Nanobody mutations against a bacterial DUF1905 domain-containing protein

The target is a DUF1905 domain-containing protein from Bacteria, possibly one domain of a longer chain: MDEYERKIKAKVWLYPGPSPWYFITIPEKNSLEIKKKFGAFHRGWGSIPVRIRLGLTNWDTSIFWEKKGTYILPIKKSVRASEKITSGDTVSFTMTIQNIV

The starting binder is a nanobody, numbered straight along the chain shown: QVQLQESGGGLVQAGGSLRLSCTASGRTFGIEYMGWFRQAPGKEREFVATVLVFIGSTDYADSVKGRFTISRDNAKNTVYLQMNSLKPEDTAVYYCAARVLLRADSTEVYDYWGQGTQVTVSS

Here is the predicted structure of the unmutated complex.
């Protein structure tokens, strides 16, 4: 069972397109570790399921591989409201990657 | 709950171009990726191109980089594959695919597939 857990500190940013999204970019070091460990199991898709612990909130979501060579983590509205998060904030969270077969 | 309809396949001479289209219908919210896979006779289905619907980031198989371009029209729930400089090796059934997150607070995903469209590249 492959399990990967890291504490991550990173800045929240806003993608202002037609449907605005709030993201965290997973730092390059962590992204490369994840890509090496789990990337071979992708079937052309770039997403990996994760569990996030941020403040008092736990939730399951996915991180997405993007062209720049890092993963991005979307932050849903309910979490942003509960944890009082906005773009430009630096947040700390624990990310656990679930086993991928 | 998501239906994918491909169009645009056909017969073309080597060096030619084709443009494939794929339109998603049904319950289309929550689509994370749309993309193209292909399968030649006797071979496994292989990745061709994908677009991350949220921000438009794209990725391509090495064998098609520089020749194929994926693009999207989110208002029409449609992706396109522009295939240029076609080679006989590109002959395959091309499948549109979509990856959908089933619940906002879950990591459960489901992959939907179209029926496929034949692309044949003659010498």
């Amino acid at each position: 069972m492959d399990e990967y857990e890291r504490k991550i500190k990173a800045k929240v940013w806003l993608y202002p397109g037609p449907s605005p999204w709030y993201f965290i970019t997973i730092p390059e070091k962590n992204s490369l570790e994840i890509k090496k460990k789990f990337g071979a199991f992708h079937r052309g898709w770039g997403s990996i399921p994760v569990r996030i612990r941020l403040g008092l909130t736990n939730w399951d979501t996915s991180i997405f591989w993007e062209k720049k060579g890092t993963y991005i983590l979307p932050i849903k509205k309910s979490v942003r409201a509960s944890e009082k998060i906005t773009s430009g904030d630096t947040v700390s969270f624990t990310m656990t990657i679930q086993n991928i077969v | 709950q998501v239906q994918l309809q491909e169009s645009g396949g056909g017969l073309v001479q080597a060096g030619g171009s084709l443009r494939l289209s794929c339109t998603a219908s049904g319950r289309t919210f929550g689509i994370e990726y749309m993309g193209w896979f292909r399968q030649a006779p006797g071979k496994e289905r292989e990745f061709v191109a994908t677009v991350l619907v949220f921000i438009g980031s794209t990725d391509y198989a090495d064998s098609v980089k520089g020749r194929f371009t994926i693009s999207r029209d989110n208002a029409k729930n449609t992706v396109y594959l522009q295939m240029n400089s076609l080679k006989p090796e590109d002959t395959a059934v091309y499948y549109c695919a979509a990856r959908v997150l089933l619940r906002a607070d879950s990591t459960e995903v489901y992959d939907y597939w179209g029926q496929g469209t034949q692309v044949t590249v003659s010498s």

Every structure and every verdict below comes from computation, and no binding has been measured.

Trial 1 makes two CDR3 mutations, L to R at position 101 and V to I at position 109. Scoring the pair suggests much better predicted binding to the target. In the parent, neither L101 nor V109 holds a steady contact. R101 now packs against the target's T61 and hydrogen-bonds to its backbone and to the S62 side chain, while I109 only grazes S62. Arginine probably suits this polar patch because it can hydrogen-bond where leucine cannot. The two mutations came together, so neither can claim the gain alone. Both are carried forward.

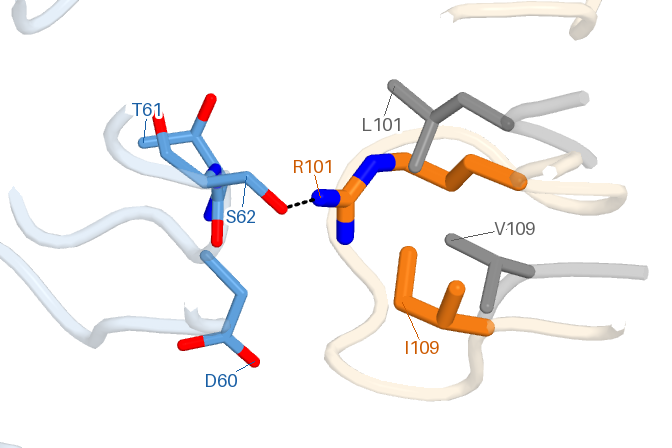
Close-up of L to R at position 101 and V to I at position 109, with the old side chains in gray, the new ones in orange and the target's D60, T61 and S62 in blue. Here and below, any dashes link polar atoms that lie close in one sampled model; the text goes by what most predictions agree on, which may be fewer bonds.

Trial 2 stays in CDR3, with R to G at position 101 and D to N at position 111. The likely effect of this pair is that predicted binding gets weaker. G101 has no side chain, so the hydrogen bonds to T61 and S62 vanish. D111 had been hydrogen-bonding to the target's W45 and packing on it, and N111 just grazes that residue. Losing the arginine's polar contacts probably hurts, but the trial cannot separate that from the change at 111. The parent stays as it was.

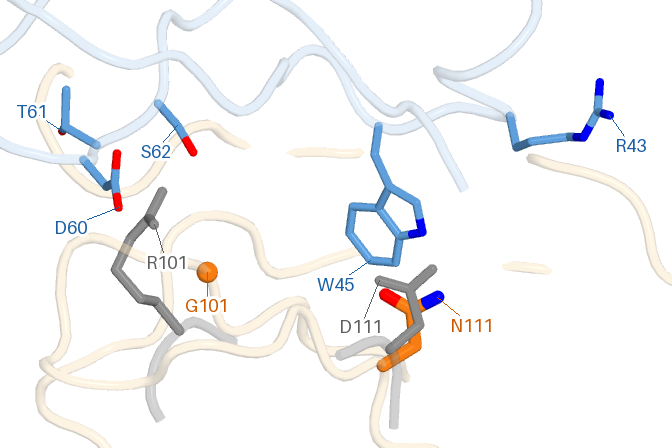
Close-up of R to G at position 101 and D to N at position 111, with the target's R43, W45, D60, T61 and S62.

Trial 3 combines I to F at position 55 in CDR2 with D to G at position 111 in CDR3. Relative to the parent, this double mutant probably binds much worse, by prediction. In the parent, I55 packs on the target's Y15 and F23 and its backbone hydrogen-bonds to Y15, while D111 holds W45. The model finds no dependable way to dock the variant, so there are no new contacts to compare. Glycine certainly removes the acidic side chain at 111, and phenylalanine is bulkier than isoleucine, but which change matters more is open. Neither is kept.

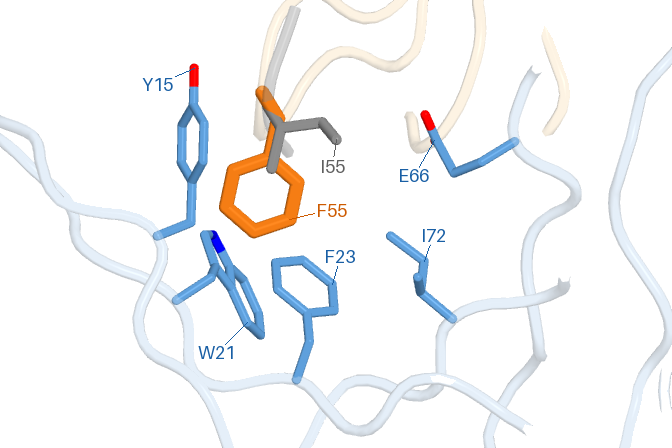
Close-up of I to F at position 55, the variant laid onto the parent's pose, with the target's Y15, W21, F23, E66 and I72.

Trial 4 tests G to L at position 35 in CDR1 and L to H at position 52 in CDR2. Basically, the pair pushes predicted binding sharply downward. G35 sits at the edge of the interface, just reaching the target's W45, and L52 packs on F64. Once again the variant gets no trustworthy pose. Histidine is more polar than leucine, which may suit the greasy F64 less well, though the added bulk at 35 could be just as much to blame. The parent is unchanged.

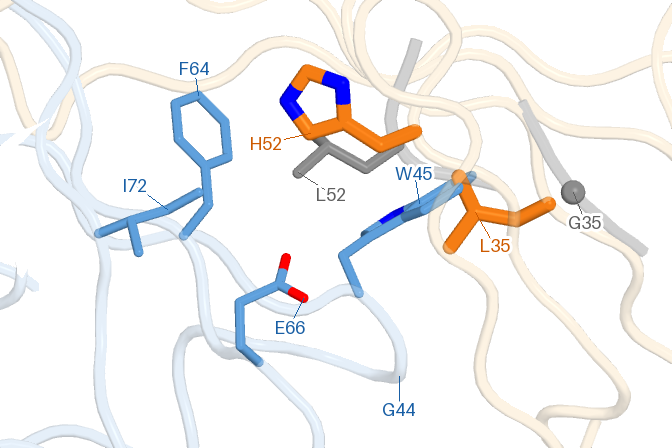
Close-up of L to H at position 52 and G to L at position 35, the variant laid onto the parent's pose, with the target's G44, W45, F64, E66 and I72.

Trial 5 makes two CDR1 mutations, Y to H at position 33 and G to Y at position 35. The double variant is predicted to engage the target far less strongly than the parent did. Y33 had been a busy residue, packing on the target's W45, G46, S47 and F64 and hydrogen-bonding to the G46 backbone. With both changes in place, the modelled complex is too uncertain to read. Histidine offers a smaller, more polar ring to that aromatic neighborhood, a plausible handicap, but the new tyrosine at 35 is a confounder. The parent carries on without them.

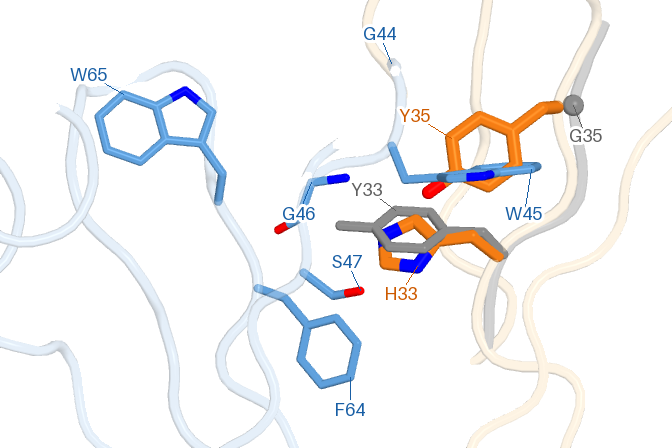
Close-up of Y to H at position 33 and G to Y at position 35, the variant laid onto the parent's pose, with the target's G44, W45, G46, S47, F64 and W65.

Trial 6 pairs T to N at position 50 in CDR2 with T to V at position 107 in CDR3. Scoring the two together suggests better predicted binding to the target. N50 packs on the target's W45 just as T50 did. V107 keeps its contact with D60 but loses the one with P49. Elsewhere, F54 picks up P74 and R99 gains a hydrogen bond to the S47 backbone, while I55 gives up its backbone hydrogen bond to Y15. The contacts at the two mutated positions don't explain the gain, and the trial doesn't say which mutation earns it. Both join the parent.

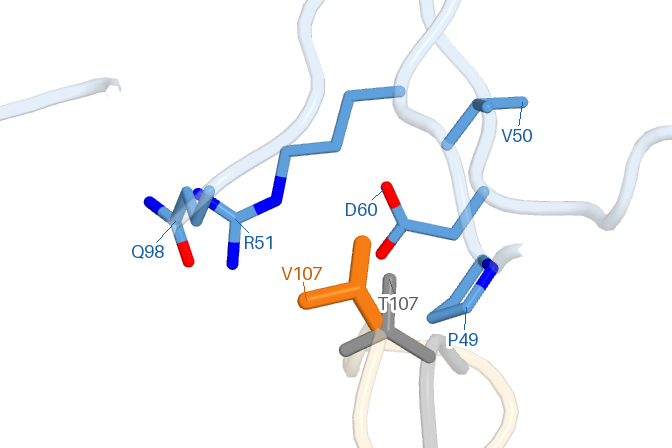
Close-up of T to V at position 107, with the target's P49, V50, R51, D60 and Q98.

Trial 7 is a single CDR1 mutation, Y to F at position 33. The likely effect is that predicted binding gets stronger. The ring still packs on the target's W45, G46 and F64, and it now touches S47 too. Phenylalanine is tyrosine without the hydroxyl, so the aromatic ring appears to be the part that counts here. F33 becomes part of the parent.

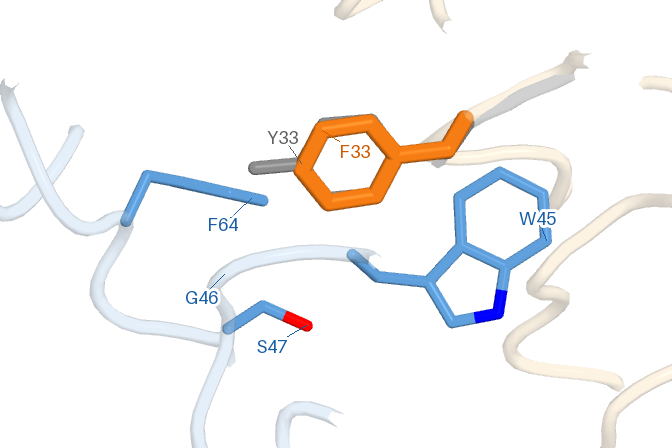
Close-up of Y to F at position 33, with the target's W45, G46, S47 and F64.

Trial 8 puts F to I at position 54 in CDR2 and Y to S at position 110 in CDR3. Relative to the parent, the pair probably binds better, by prediction. The backbone hydrogen bond from position 54 to the target's W21 survives, as does the packing on W21. I54 trades F64 for F23 and P74. Position 110 has no steady contact before or after. It is tempting to credit the isoleucine, which stays hydrophobic in a greasy pocket, but the serine was never tested alone. Both mutations are kept.

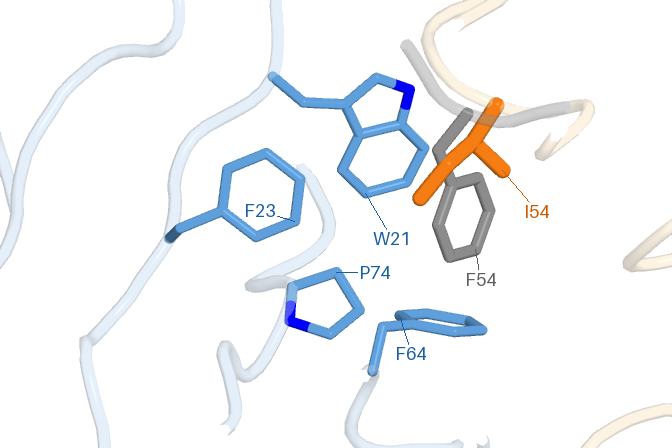
Close-up of F to I at position 54, with the target's W21, F23, F64 and P74.

Trial 9 changes V to F at position 107 in CDR3. Basically, this mutation pushes predicted binding downward. V107 was packing on the target's P49, R51 and D60. F107 reaches more residues, adding V50, I97, Q98 and I100, but drops D60, and the contacts from F47 to G44 and from R99 to F41 disappear as well. The larger side chain may disturb its surroundings more than its extra contacts repay. V107 stays.

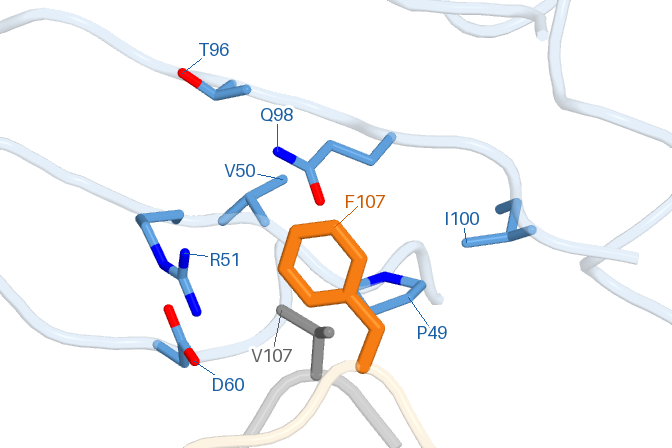
Close-up of V to F at position 107, with the target's P49, V50, R51, D60, T96, Q98 and I100.

Trial 10 tries E to I at position 32 in CDR1 and S to Y at position 106 in CDR3. This variant is predicted to engage the target far less strongly than the parent did. I32 still packs on the target's F64 but can't replace the glutamate's hydrogen bond to S62. Y106 goes from a passing touch on D60 to packing on W21, T61, S62, F64 and P74, yet the whole pose shifts and N50 loses its contacts with W45. The new tyrosine contacts may come at the expense of older ones, though the two mutations can't be untangled. Neither is adopted.

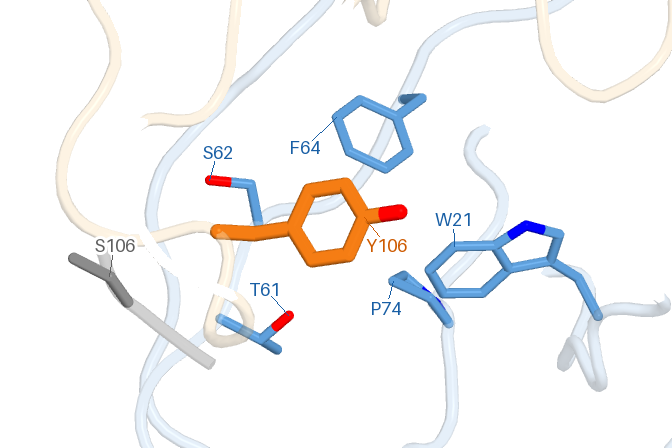
Close-up of S to Y at position 106, the old binder laid onto the new pose, with the target's W21, T61, S62, F64 and P74.

Trial 11 isolates D to N at position 111 in CDR3. Scoring it suggests much poorer predicted binding to the target. D111 hydrogen-bonds to the target's W45, and N111 merely brushes it. The salt bridge between D59 and the target's K67 is lost too. Asparagine is nearly the same size but carries no negative charge, so the charge itself probably matters. This time no second mutation shares the blame. D111 remains.

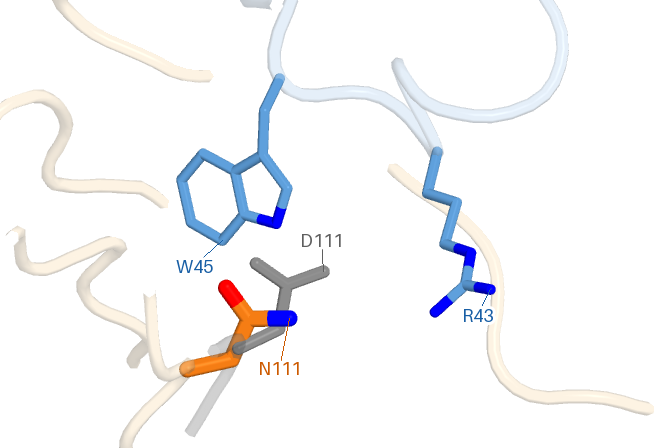
Close-up of D to N at position 111, with the target's R43 and W45.

Trial 12 joins F to G at position 33 in CDR1 with D to Q at position 111 in CDR3. The likely effect of the pair is that predicted binding gets much weaker. F33 had packed on the target's W45, G46, S47 and F64, and G33 scarcely meets W45. Q111 keeps the hydrogen bond to W45 and even packs on it. Stripping away an aromatic side chain is the obvious suspect, but glutamine also lacks aspartate's charge, so the blame may be shared. The parent holds.

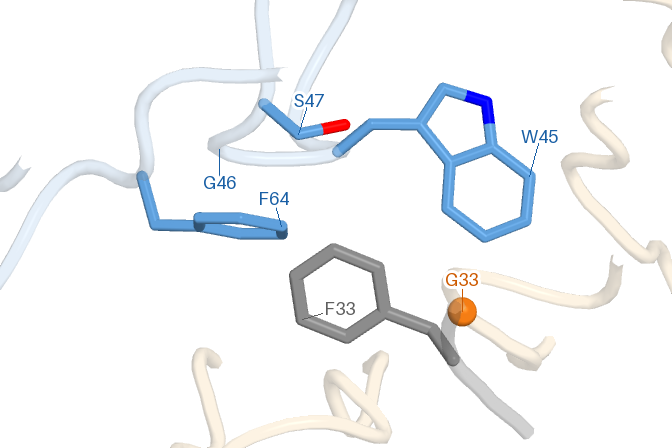
Close-up of F to G at position 33, with the target's W45, G46, S47 and F64.

Trial 13 trims two side chains, I to V at position 54 in CDR2 and R to A at position 101 in CDR3. Relative to the parent, this variant probably binds much worse, by prediction. V54 holds on to the target's W21 but loses F23, P74 and the backbone hydrogen bond. A101 loses everything R101 had at T61 and S62. Both replacements are smaller, and alanine can't make the arginine's side-chain hydrogen bonds, but the split between them is unknown. Neither goes forward.

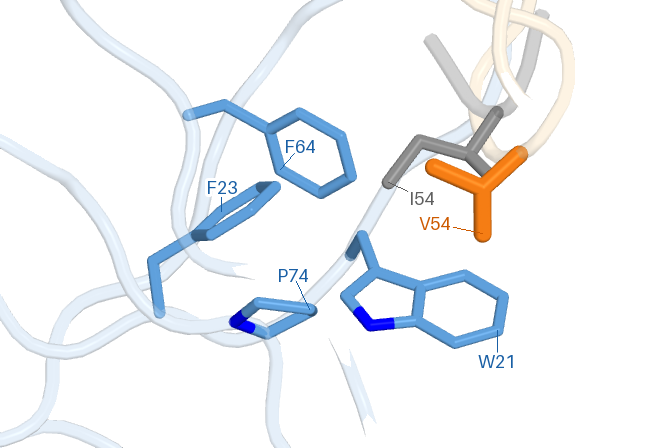
Close-up of I to V at position 54, with the target's W21, F23, F64 and P74.

Trial 14 puts the tyrosine back, F to Y at position 33 in CDR1. Basically, the mutation pushes predicted binding nowhere. Y33 packs on the same four target residues, W45, G46, S47 and F64, and adds a hydrogen bond to the G46 backbone. N50, meanwhile, loses its hydrogen bond to the W45 backbone. The ring is preserved, which probably explains why so little changes. The hydroxyl looked like a drawback in trial 7 and looks neutral here, so its effect seems to depend on the rest of the design. The parent keeps F33.

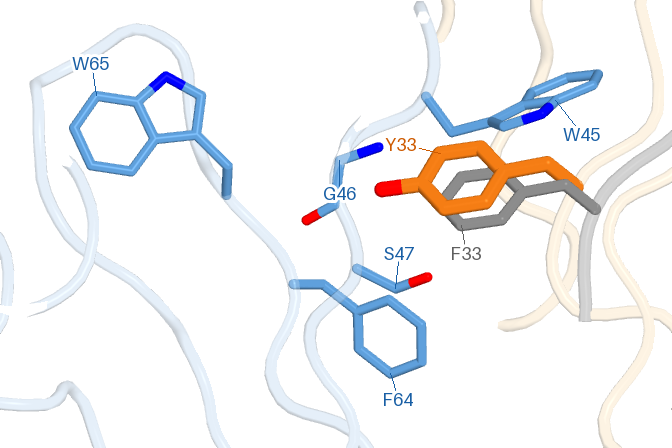
Close-up of F to Y at position 33, with the target's W45, G46, S47, F64 and W65.

Trial 15 makes two CDR3 mutations, V to T at position 107 and I to V at position 109. The double variant is predicted to engage the target far less strongly than the parent did. T107 keeps the target's P49 and D60 but loses R51. I109, which by now packs on F41 and P49, gives way to a valine with no steady contact. Threonine is more polar and valine is smaller than what they replace, so some hydrophobic contact is probably lost, in unknown shares. Both are dropped.

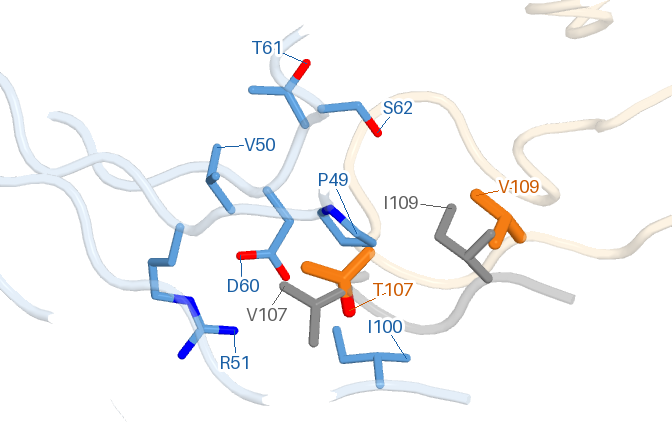
Close-up of V to T at position 107 and I to V at position 109, with the target's P49, V50, R51, D60, T61, S62 and I100.

Trial 16 is N to I at position 50 in CDR2. Scoring it suggests much poorer predicted binding to the target. N50 packs on the target's W45 and hydrogen-bonds to its backbone. Isoleucine's side chain can't hydrogen-bond at all, and the model no longer offers a pose worth trusting. A polar side chain probably belongs here. N50 stays.

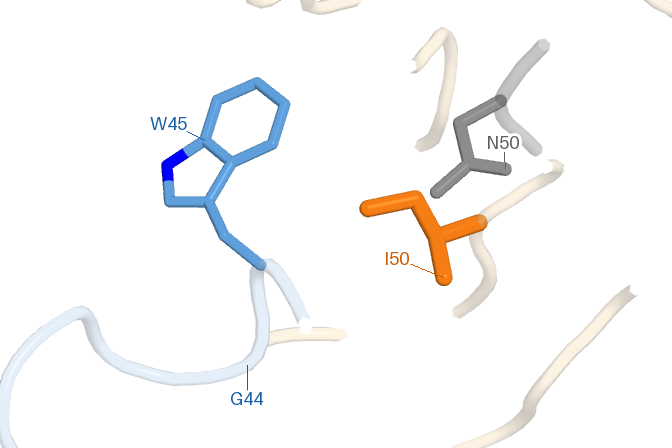
Close-up of N to I at position 50, with the target's G44 and W45.

Trial 17 keeps position 50 polar, with N to D. The likely effect is that predicted binding gets neither stronger nor weaker. D50 still packs on the target's W45 but no longer hydrogen-bonds to its backbone, and V107 loses R51. Aspartate is close to asparagine in size and also polar, which may be enough. With no predicted gain, the parent keeps N50.

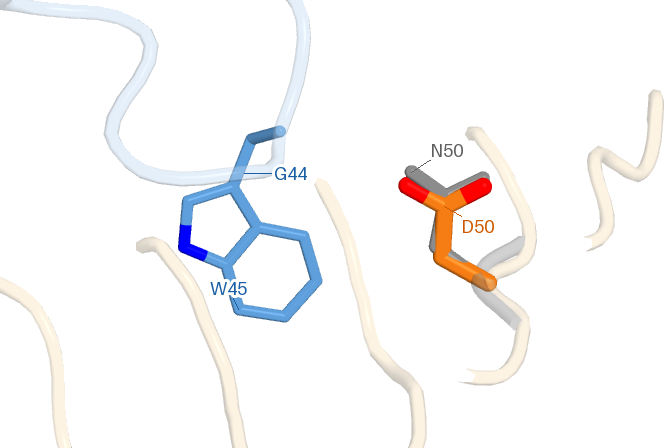
Close-up of N to D at position 50, with the target's G44 and W45.

Trial 18 combines I to P at position 54 in CDR2 with S to Y at position 106 in CDR3. Relative to the parent, the pair probably binds much worse, by prediction. P54 keeps its packing and backbone hydrogen bond at the target's W21 but loses F23 and P74. Y106 gains a backbone hydrogen bond to D60. Lost hydrophobic packing at 54 may contribute, though the tyrosine could matter as much. Neither mutation is taken up.

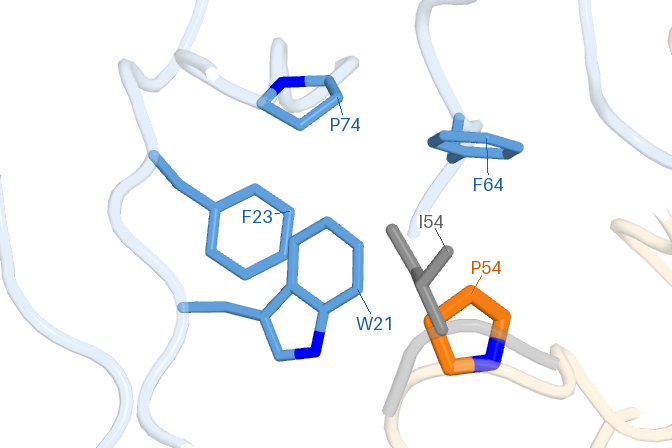
Close-up of I to P at position 54, with the target's W21, F23, F64 and P74.

The overall best is therefore the parent as it stood after trial 8, carrying R101, I109, N50, V107, F33, I54 and S110. It is predicted to bind far better than the starting binder: QVQLQESGGGLVQAGGSLRLSCTASGRTFGIEFMGWFRQAPGKEREFVANVLVIIGSTDYADSVKGRFTISRDNAKNTVYLQMNSLKPEDTAVYYCAARVRLRADSVEISDYWGQGTQVTVSS

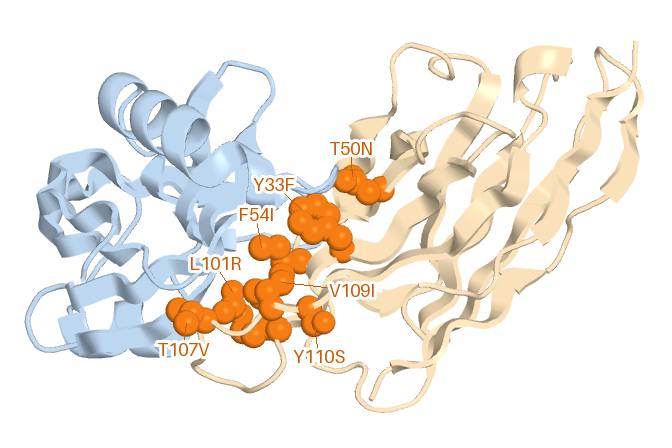
The whole final complex, with the target in pale blue, the binder in pale orange and the side chains that differ from the start as orange spheres.

So what does this target want from a binder? The predictions favor an aromatic ring at position 33, against the target's W45, G46, S47 and F64. Phenylalanine and tyrosine both serve, while histidine and glycine appear only in failing pairs. Position 111 wants aspartate beside W45, since asparagine alone costs a lot and glycine and glutamine do no better in company. Position 50, also on W45, wants a small polar side chain. Asparagine and aspartate score alike, and isoleucine is strongly disfavored.

At position 101, arginine is favored for its hydrogen bonds around T61 and S62. Every trial there had a partner mutation, but gaining it went with a gain and losing it with a loss both times. Position 107 seems to want something compact and hydrophobic near P49, R51 and D60. Phenylalanine is worse on its own, and the case against threonine rests on pairs. Isoleucine looks best at 54, against W21, F23 and P74, and at 109, against F41 and P49, again only from paired mutations.

As for what to avoid, the predictions speak most clearly against removing the charge at 111 or the polarity at 50. They also advise caution about adding bulk at 35 or tyrosine at 106, and about altering E32, L52 or I55, though none of those was tested alone.